# Substitutions in a nanobody modelled against Cas2

Target, the bacterial CRISPR-associated endoribonuclease Cas2: MARRRHLIAYDIADERRLRRVVKVMESYGERLQYSVFLCDMSPGGLARWRSEILDVIDLSVDSVVVIDVGSPGQEDLTVIGAPRTLPRSGAMIV

Starting nanobody (VHH): QVQLVESGGGLVQAGGSLRLSCTASGRSVSSLIMAWFRQAPGKEREFLATVDGSRGSTYYMDSVKGRFTISRDKGKNTVYLQMDSLKPEDTAVYYCTAIDLSRGPSVYWGQGTQVTVSS

Structure prediction before any mutation:
Amino acid sequence: MARRRHLIAYDIADERRLRRVVKVMESYGERLQYSVFLCDMSPGGLARWRSEILDVIDLSVDSVVVIDVGSPGQEDLTVIGAPRTLPRSGAMIV
Amino acid sequence: QVQLVESGGGLVQAGGSLRLSCTASGRSVSSLIMAWFRQAPGKEREFLATVDGSRGSTYYMDSVKGRFTISRDKGKNTVYLQMDSLKPEDTAVYYCTAIDLSRGPSVYWGQGTQVTVSS
Repeated sequence: MARRRHLIAYDIADERRLRRVVKVMESYGERLQYSVFLCDMSPGGLARWRSEILDVIDLSVDSVVVIDVGSPGQEDLTVIGAPRTLPRSGAMIV
Repeated sequence: QVQLVESGGGLVQAGGSLRLSCTASGRSVSSLIMAWFRQAPGKEREFLATVDGSRGSTYYMDSVKGRFTISRDKGKNTVYLQMDSLKPEDTAVYYCTAIDLSRGPSVYWGQGTQVTVSS
């Protein structure tokens, strides 16, 4: 159940929902930009994240994109500010 | 719907510089989140850097921070990756990616451009 690195970008149409989405994202990873996060998640973590995000967003007007950008590595020592290697990526639409 | 064409790859000596281009069609780069990846032989694809097209903010992974710079030319609908102080380990196929957060499927990939850094 190795963790995979995910690049997650979103566009949330409502300010209150946006703040709630950001709080969810902060519990899963690191903000890279205003609406872009990098999250290292196992398949179980991804499933939990998806459930939490779906509880917050309005699917008729909000958009979330998830790209699998690879393995953070066996050691997870990206920890000391060392860059993480970004292997093969995939995408999904929430 | 969005097409991306990378160019500018080639052979360069270690310590040299190279500028890659990614030209988009179908959407303005100002409406997209653009990203650069690379894939070396036998390795998984590596995320390098991203720019928010509307806000102009950038992020760089530590492996390339300080050496690589993203810039944009809105008139040409093009995003650039300036690569300085190149090392043999930068040898890879470089891919441009566009993330479109408007409606519908939202991730597009270019075909890649080869960069080879000789020692």

The site is a largely hydrophobic surface of target strands, including Leu7, Leu32, Val36, Val65 and Ile67, with polar Gln33 and the loop residues Tyr34 and Val69. The binder meets it with its framework and all three complementarity-determining regions (CDRs). Both chains are numbered sequentially, without an antibody scheme.

All structures and outcomes here are computed, not measured. Each trial alters the template, meaning the best design so far, and substitutions always refer to the binder.

## Trial 1

With Asp52 to Ser, Arg55 to Pro and Ser57 to Met in CDR2, and Val107 to Leu in CDR3, the variant is, by the model's reckoning, a far weaker binder than the template. No reliable pose emerges. In the template, Arg55 rests against target Tyr34 and Val107 against Ile67 and Ala91. Proline may distort CDR2, but the four effects cannot be separated.

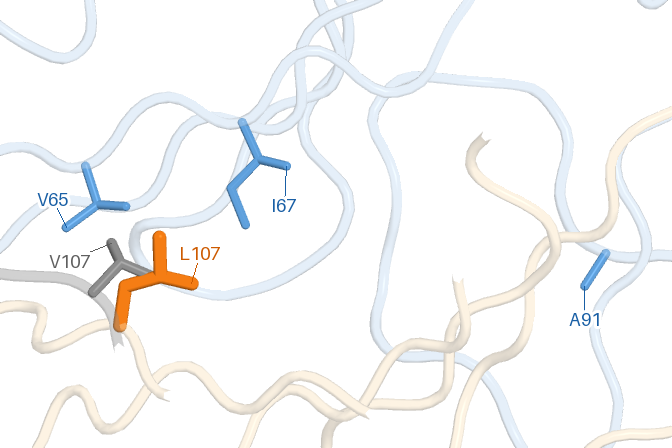
Val107 to Leu near target Val65, Ile67 and Ala91, with old side chains gray, new ones orange and target residues blue. Each close-up shows one of several predicted models, with close polar atoms joined by dashes; the discussion ignores those that don't recur across predictions.

## Trial 2

Given Tyr59 to Val in CDR2 and Ser102 to Met in CDR3, the binder is predicted to bind much worse. Its placement becomes uncertain. Ser102 has no lasting contact to lose, whereas Tyr59 covers target Leu32, which the shorter valine may not reach.

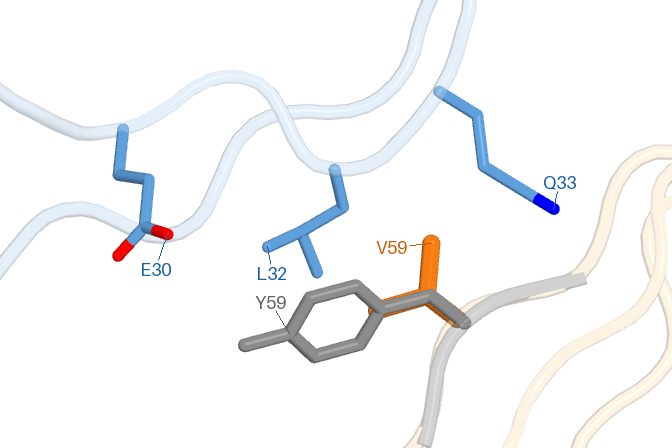
Tyr59 to Val, overlaid on the template's pose, near target Glu30, Leu32 and Gln33.

## Trial 3

Between the template and a variant with Val51 to Ile in CDR2 and Leu101 to Val, Ser102 to Glu and Val107 to Tyr in CDR3, the better predicted binder is the template, by far. The variant has no dependable pose. Leu101 normally nestles against target Ala9, Tyr10, Asp11 and Val65. Valine might underfill that space, and Glu102 might be repelled by Asp11.

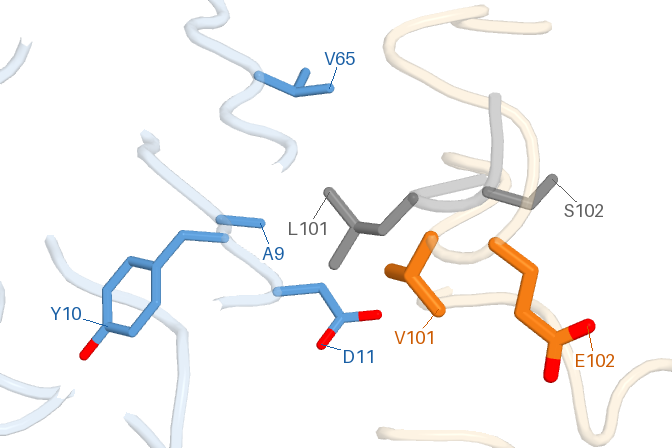
Leu101 to Val and Ser102 to Glu, overlaid on the template's pose, near target Ala9, Tyr10, Asp11 and Val65.

## Trial 4

In the model, Arg55 to Leu, Ser57 to Phe, Thr58 to Ser and Tyr59 to Arg, all in CDR2, seem highly unfavorable to binding. No convincing complex forms. Phenylalanine may crowd target Gln33, whose backbone hydrogen-bonding with Ser57 is part of the starting interface, and charged arginine seems a poor partner for Leu32.

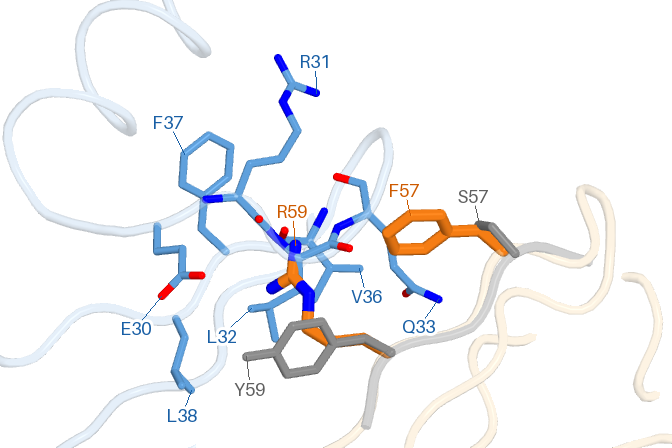
Tyr59 to Arg and Ser57 to Phe, overlaid on the template's pose, near target Glu30, Leu32 and Gln33.

## Trial 5

With Thr50 to Lys and Ser57 to Thr in CDR2, predicted binding trails the template's by a wide margin. The pose is unresolved. Both original residues contact target Gln33, where there may be little room for a long lysine or an added methyl group.

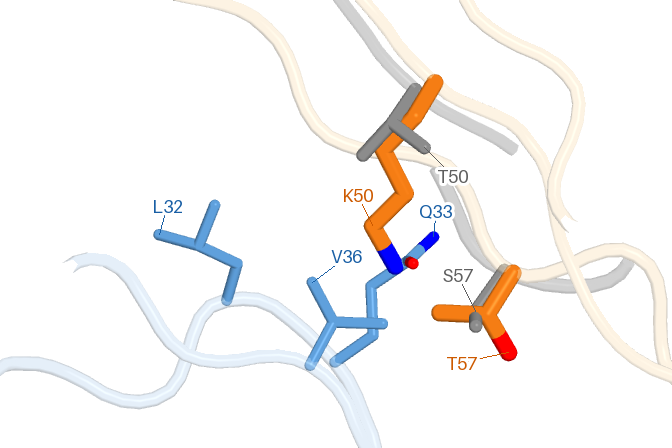
Thr50 to Lys and Ser57 to Thr, overlaid on the template's pose, near target Leu32, Gln33 and Val36.

## Trial 6

Thr58 to Ile in CDR2 and Gly104 to Asn in CDR3 give, by the model's reckoning, a stronger binder. Residue 58 still only grazes target Gln33, and Asn104 brushes Ala82 and Arg84, where glycine had no lasting contact. The pose shifts, bringing binder Val107 against target Leu77, which may explain the gain. This variant becomes the template.

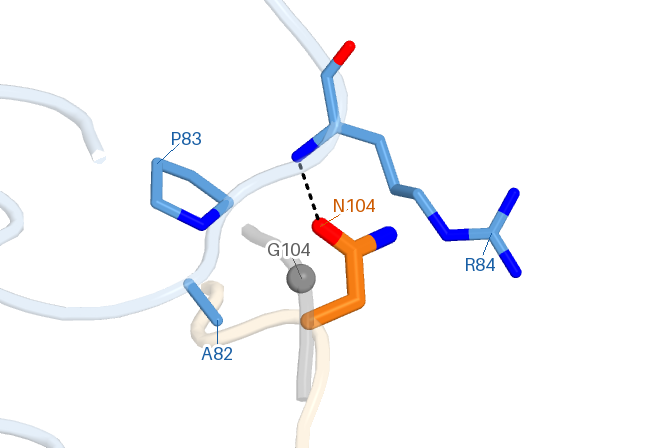
Gly104 to Asn near target Ala82, Pro83 and Arg84, with the old binder overlaid on the new pose.

## Trial 7

If given Val51 to His and Asp52 to Tyr in CDR2, the binder is expected to bind far worse. Both positions remain marginal to the interface. Binder Thr50 gains contact with target Gln33, and Tyr59 a hydrogen bond to Glu30, but binder Phe47 leaves target Val69 and Pro105 leaves Ser63. These distant losses suggest a disturbed overall fit.

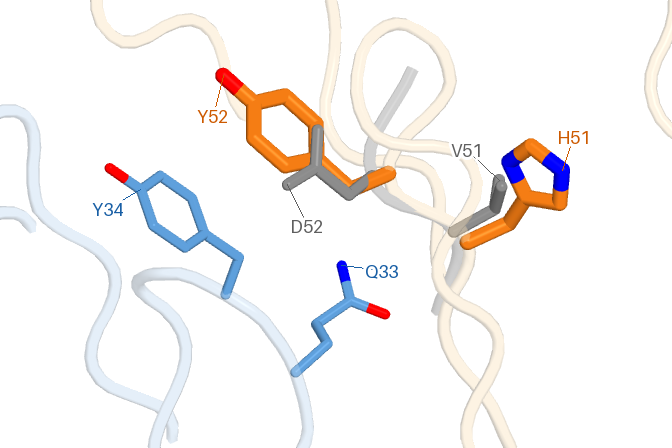
Asp52 to Tyr and Val51 to His near target Gln33 and Tyr34.

## Trial 8

Of the template and a variant with Ser57 to Asp and Tyr59 to Phe in CDR2 and Leu101 to Trp and Pro105 to Ile in CDR3, the model strongly prefers the template. The variant cannot be placed with confidence. Tryptophan may overfill the Leu101 site, and losing Pro105, which lies against target Ser63 and Val79, may loosen the loop.

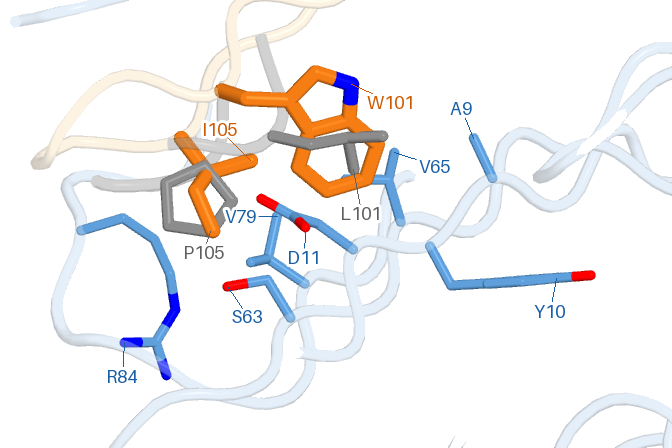
Leu101 to Trp and Pro105 to Ile near target Ala9, Tyr10, Asp11, Ser63, Val65 and Val79.

## Trial 9

Asp52 to Tyr and Tyr59 to Phe in CDR2, with Asn104 to Glu in CDR3, appear very unfavorable to predicted binding. No trustworthy pose results. Phenylalanine retains the ring that meets target Leu32, and glutamate could complement Arg84, so the old contacts offer little explanation. Tyr52 is shared with trial 7 but never tested alone.

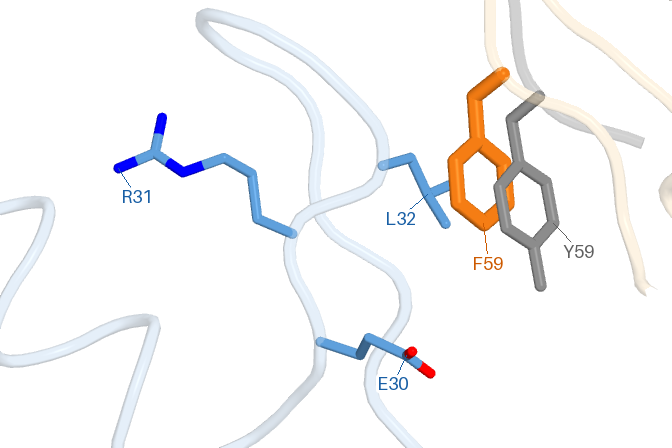
Tyr59 to Phe near target Glu30, Arg31 and Leu32.

## Trial 10

With Ile33 to Pro in CDR1, Asp52 to Ser in CDR2 and Leu101 to Met in CDR3, modelled binding falls far below the template's. The docking is uncertain. Proline could disrupt the backbone where Ile33 meets target Val36, and flexible methionine may fit less snugly than leucine.

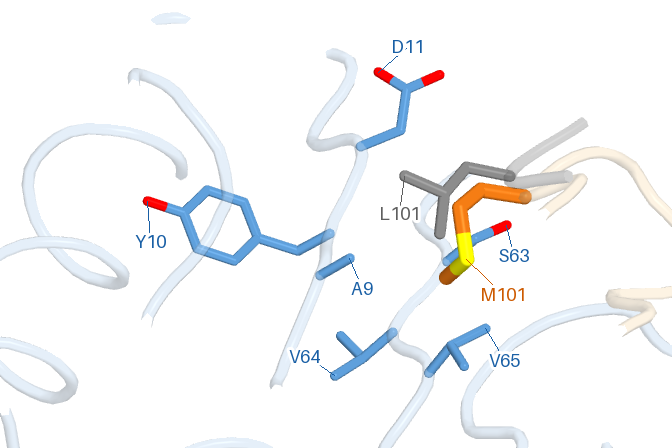
Leu101 to Met, overlaid on the template's pose, near target Ala9, Tyr10, Asp11 and Val65.

## Trial 11

Asp52 to Thr in CDR2 and Leu101 to Phe in CDR3 yield a much weaker binder in the model. Again no pose is reliable. Asp52 only skims target Gln33 and Tyr34, so suspicion falls on position 101, where shape may matter as well as hydrophobicity.

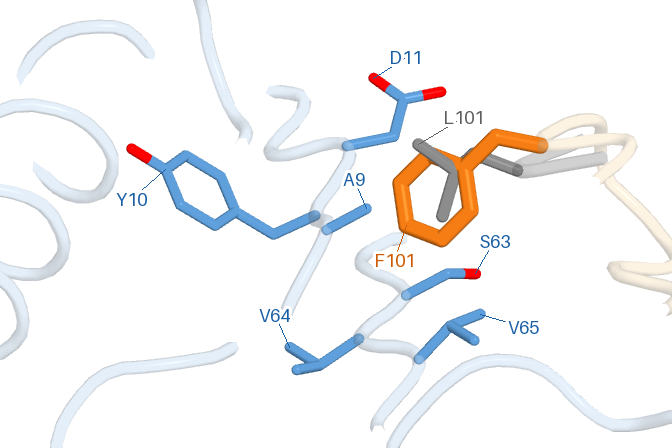
Leu101 to Phe near target Ala9, Tyr10, Asp11 and Val65.

## Trial 12

Given Asp52 to His and Arg55 to His in CDR2 and Ile99 to Met and Ser106 to Met in CDR3, the binder is predicted to bind better. His52 makes firmer contact with target Tyr34 than aspartate does, and His55 preserves arginine's contact there. Met99 keeps target Val65 and Ile67 while also reaching Leu7, and Met106 grazes Val65. Binder Ser57 and Ile58 gain hydrogen bonds to target Tyr34 and Gln33, respectively.

Rings beside Tyr34 and fuller hydrophobic coverage plausibly help, although the Tyr52 variants show that a ring is not sufficient. All four substitutions enter the template.

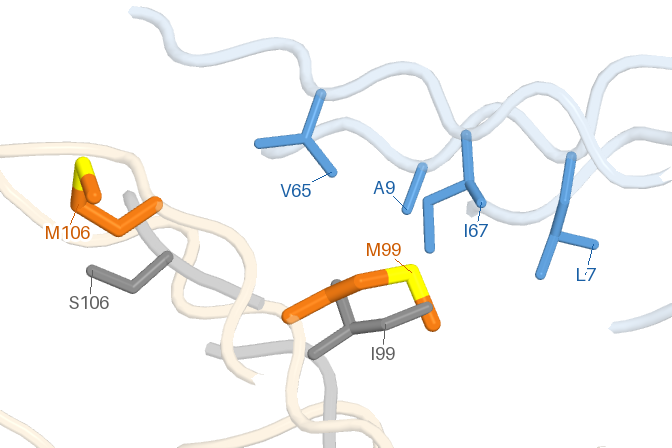
Ile99 to Met and Ser106 to Met near target Leu7, Ala9, Val65 and Ile67.

## Trial 13

Between the template and a variant with Ser54 to Lys in CDR2 and Arg103 to Gln in CDR3, neither is clearly the better predicted binder. Residue 54 stays out of contact, and Gln103 only brushes target Ser60 and Val61. Binder His52 and Ser57 gain hydrogen bonds to target Gln33 without evident benefit. The template is retained.

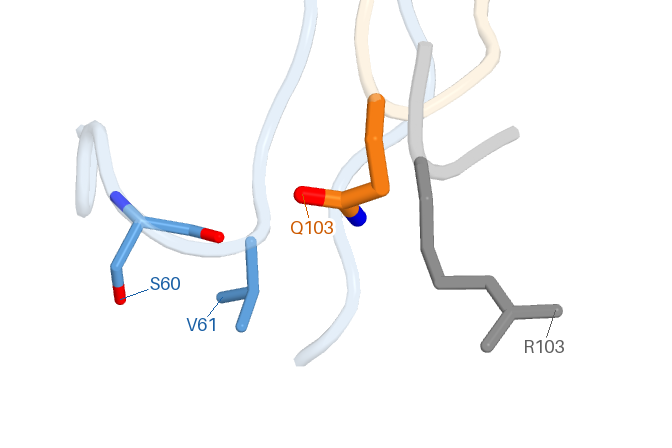
Arg103 to Gln near target Ser60 and Val61.

## Trial 14

Val29 to Ile in CDR1, Gly56 to Asp in CDR2 and Arg103 to Gln in CDR3 seem inconsequential for modelled binding. None of these positions holds the target before or after, and binder Ser57 merely trades a hydrogen bond to the target's Tyr34 backbone for one to Gln33. The template stands.

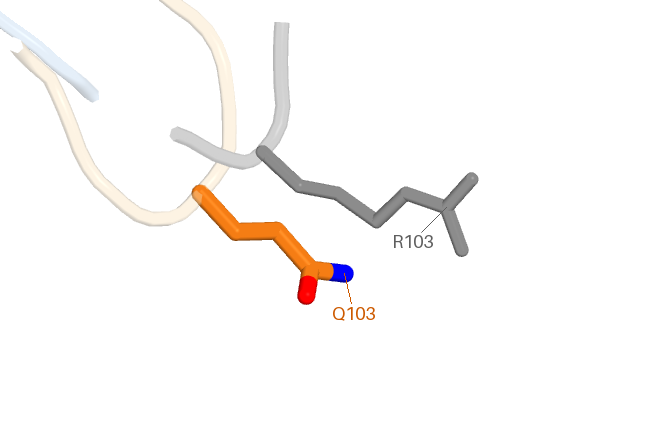
Arg103 to Gln, with no target residue close enough to draw.

## Trial 15

With Ser54 to Lys and Gly56 to Asp in CDR2 and Arg103 to Gln in CDR3, predicted binding surpasses the template's. Lys54 and Asp56 make no lasting target contact, while Gln103 grazes target Arg84. Binder His52 and Ser57 gain hydrogen bonds to target Gln33, as those from Ser57 to Tyr34 and Ile58 to Gln33 disappear.

These contacts do not clearly explain the gain. Lys54 and Asp56 each appear without the other in a neutral variant, so together they may stabilize CDR2. All three substitutions are carried forward.

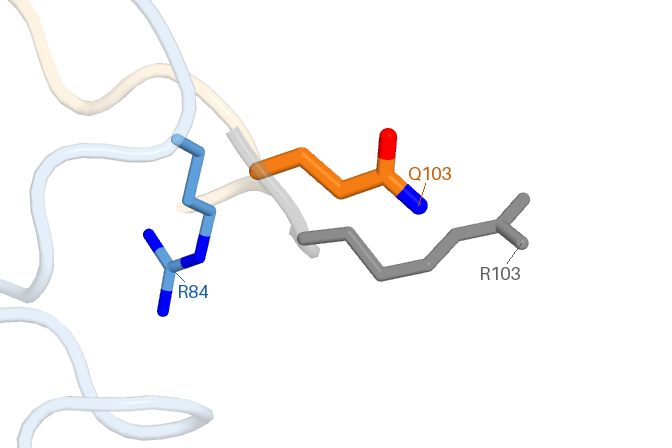
Arg103 to Gln near target Arg84.

## Trial 16

Tyr59 to Ala in CDR2, with Thr97 to Phe, Leu101 to Ser and Val107 to Met in CDR3, makes a far weaker binder by the model's reckoning. No credible pose remains. Alanine and serine probably strip away hydrophobic contact with target Leu32 and the Leu101 site, while the larger residues at 97 and 107 may crowd target Ile67.

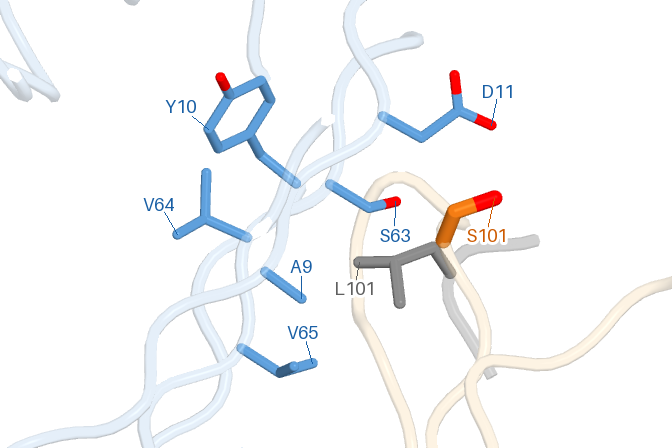
Leu101 to Ser, overlaid on the template's pose, near target Ala9, Tyr10, Asp11, Ser63, Val64 and Val65.

## The final design

The best design, from trial 15, also carries the substitutions of trials 6 and 12. Its interface is confidently modelled, and its predicted binding far exceeds that of the start.

Final sequence: QVQLVESGGGLVQAGGSLRLSCTASGRSVSSLIMAWFRQAPGKEREFLATVHGKHDSIYYMDSVKGRFTISRDKGKNTVYLQMDSLKPEDTAVYYCTAMDLSQNPMVYWGQGTQVTVSS

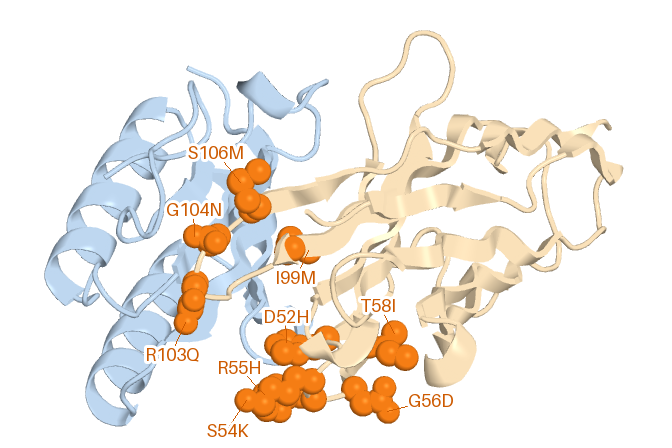
The final complex, with the target pale blue, the binder pale orange and side chains that differ from the start as orange spheres.

## What the predictions favor

The predictions favor hydrophobic coverage of the target's strands. In CDR3, Met99 spans target Leu7, Val65 and Ile67, Leu101 sits between residues 9–11 and 63–65, and Val107 meets Val65, Ile67 and Leu77. Framework Phe37, Phe47 and Trp109 extend the coverage around target Ile67 and Val69. At the edge, binder Glu44 forms a salt bridge with target Arg4, and Arg45 hydrogen-bonds to the backbone of target Asp68, Val69 and Ser71. These framework residues are never varied.

In CDR2, the favored arrangement has small hydroxyl-bearing Thr50 and Ser57 at target Gln33, histidines 52 and 55 at Tyr34, and Tyr59 over Leu32.

The predictions argue against replacing binder Ser57, Tyr59, Leu101 or Val107, since every variant that does so loses a reliable pose, even with similar side chains. Those substitutions always come with others, so individual blame remains an inference. Peripheral binder positions such as 54, 56, 58, 103 and 104 appear safer to vary.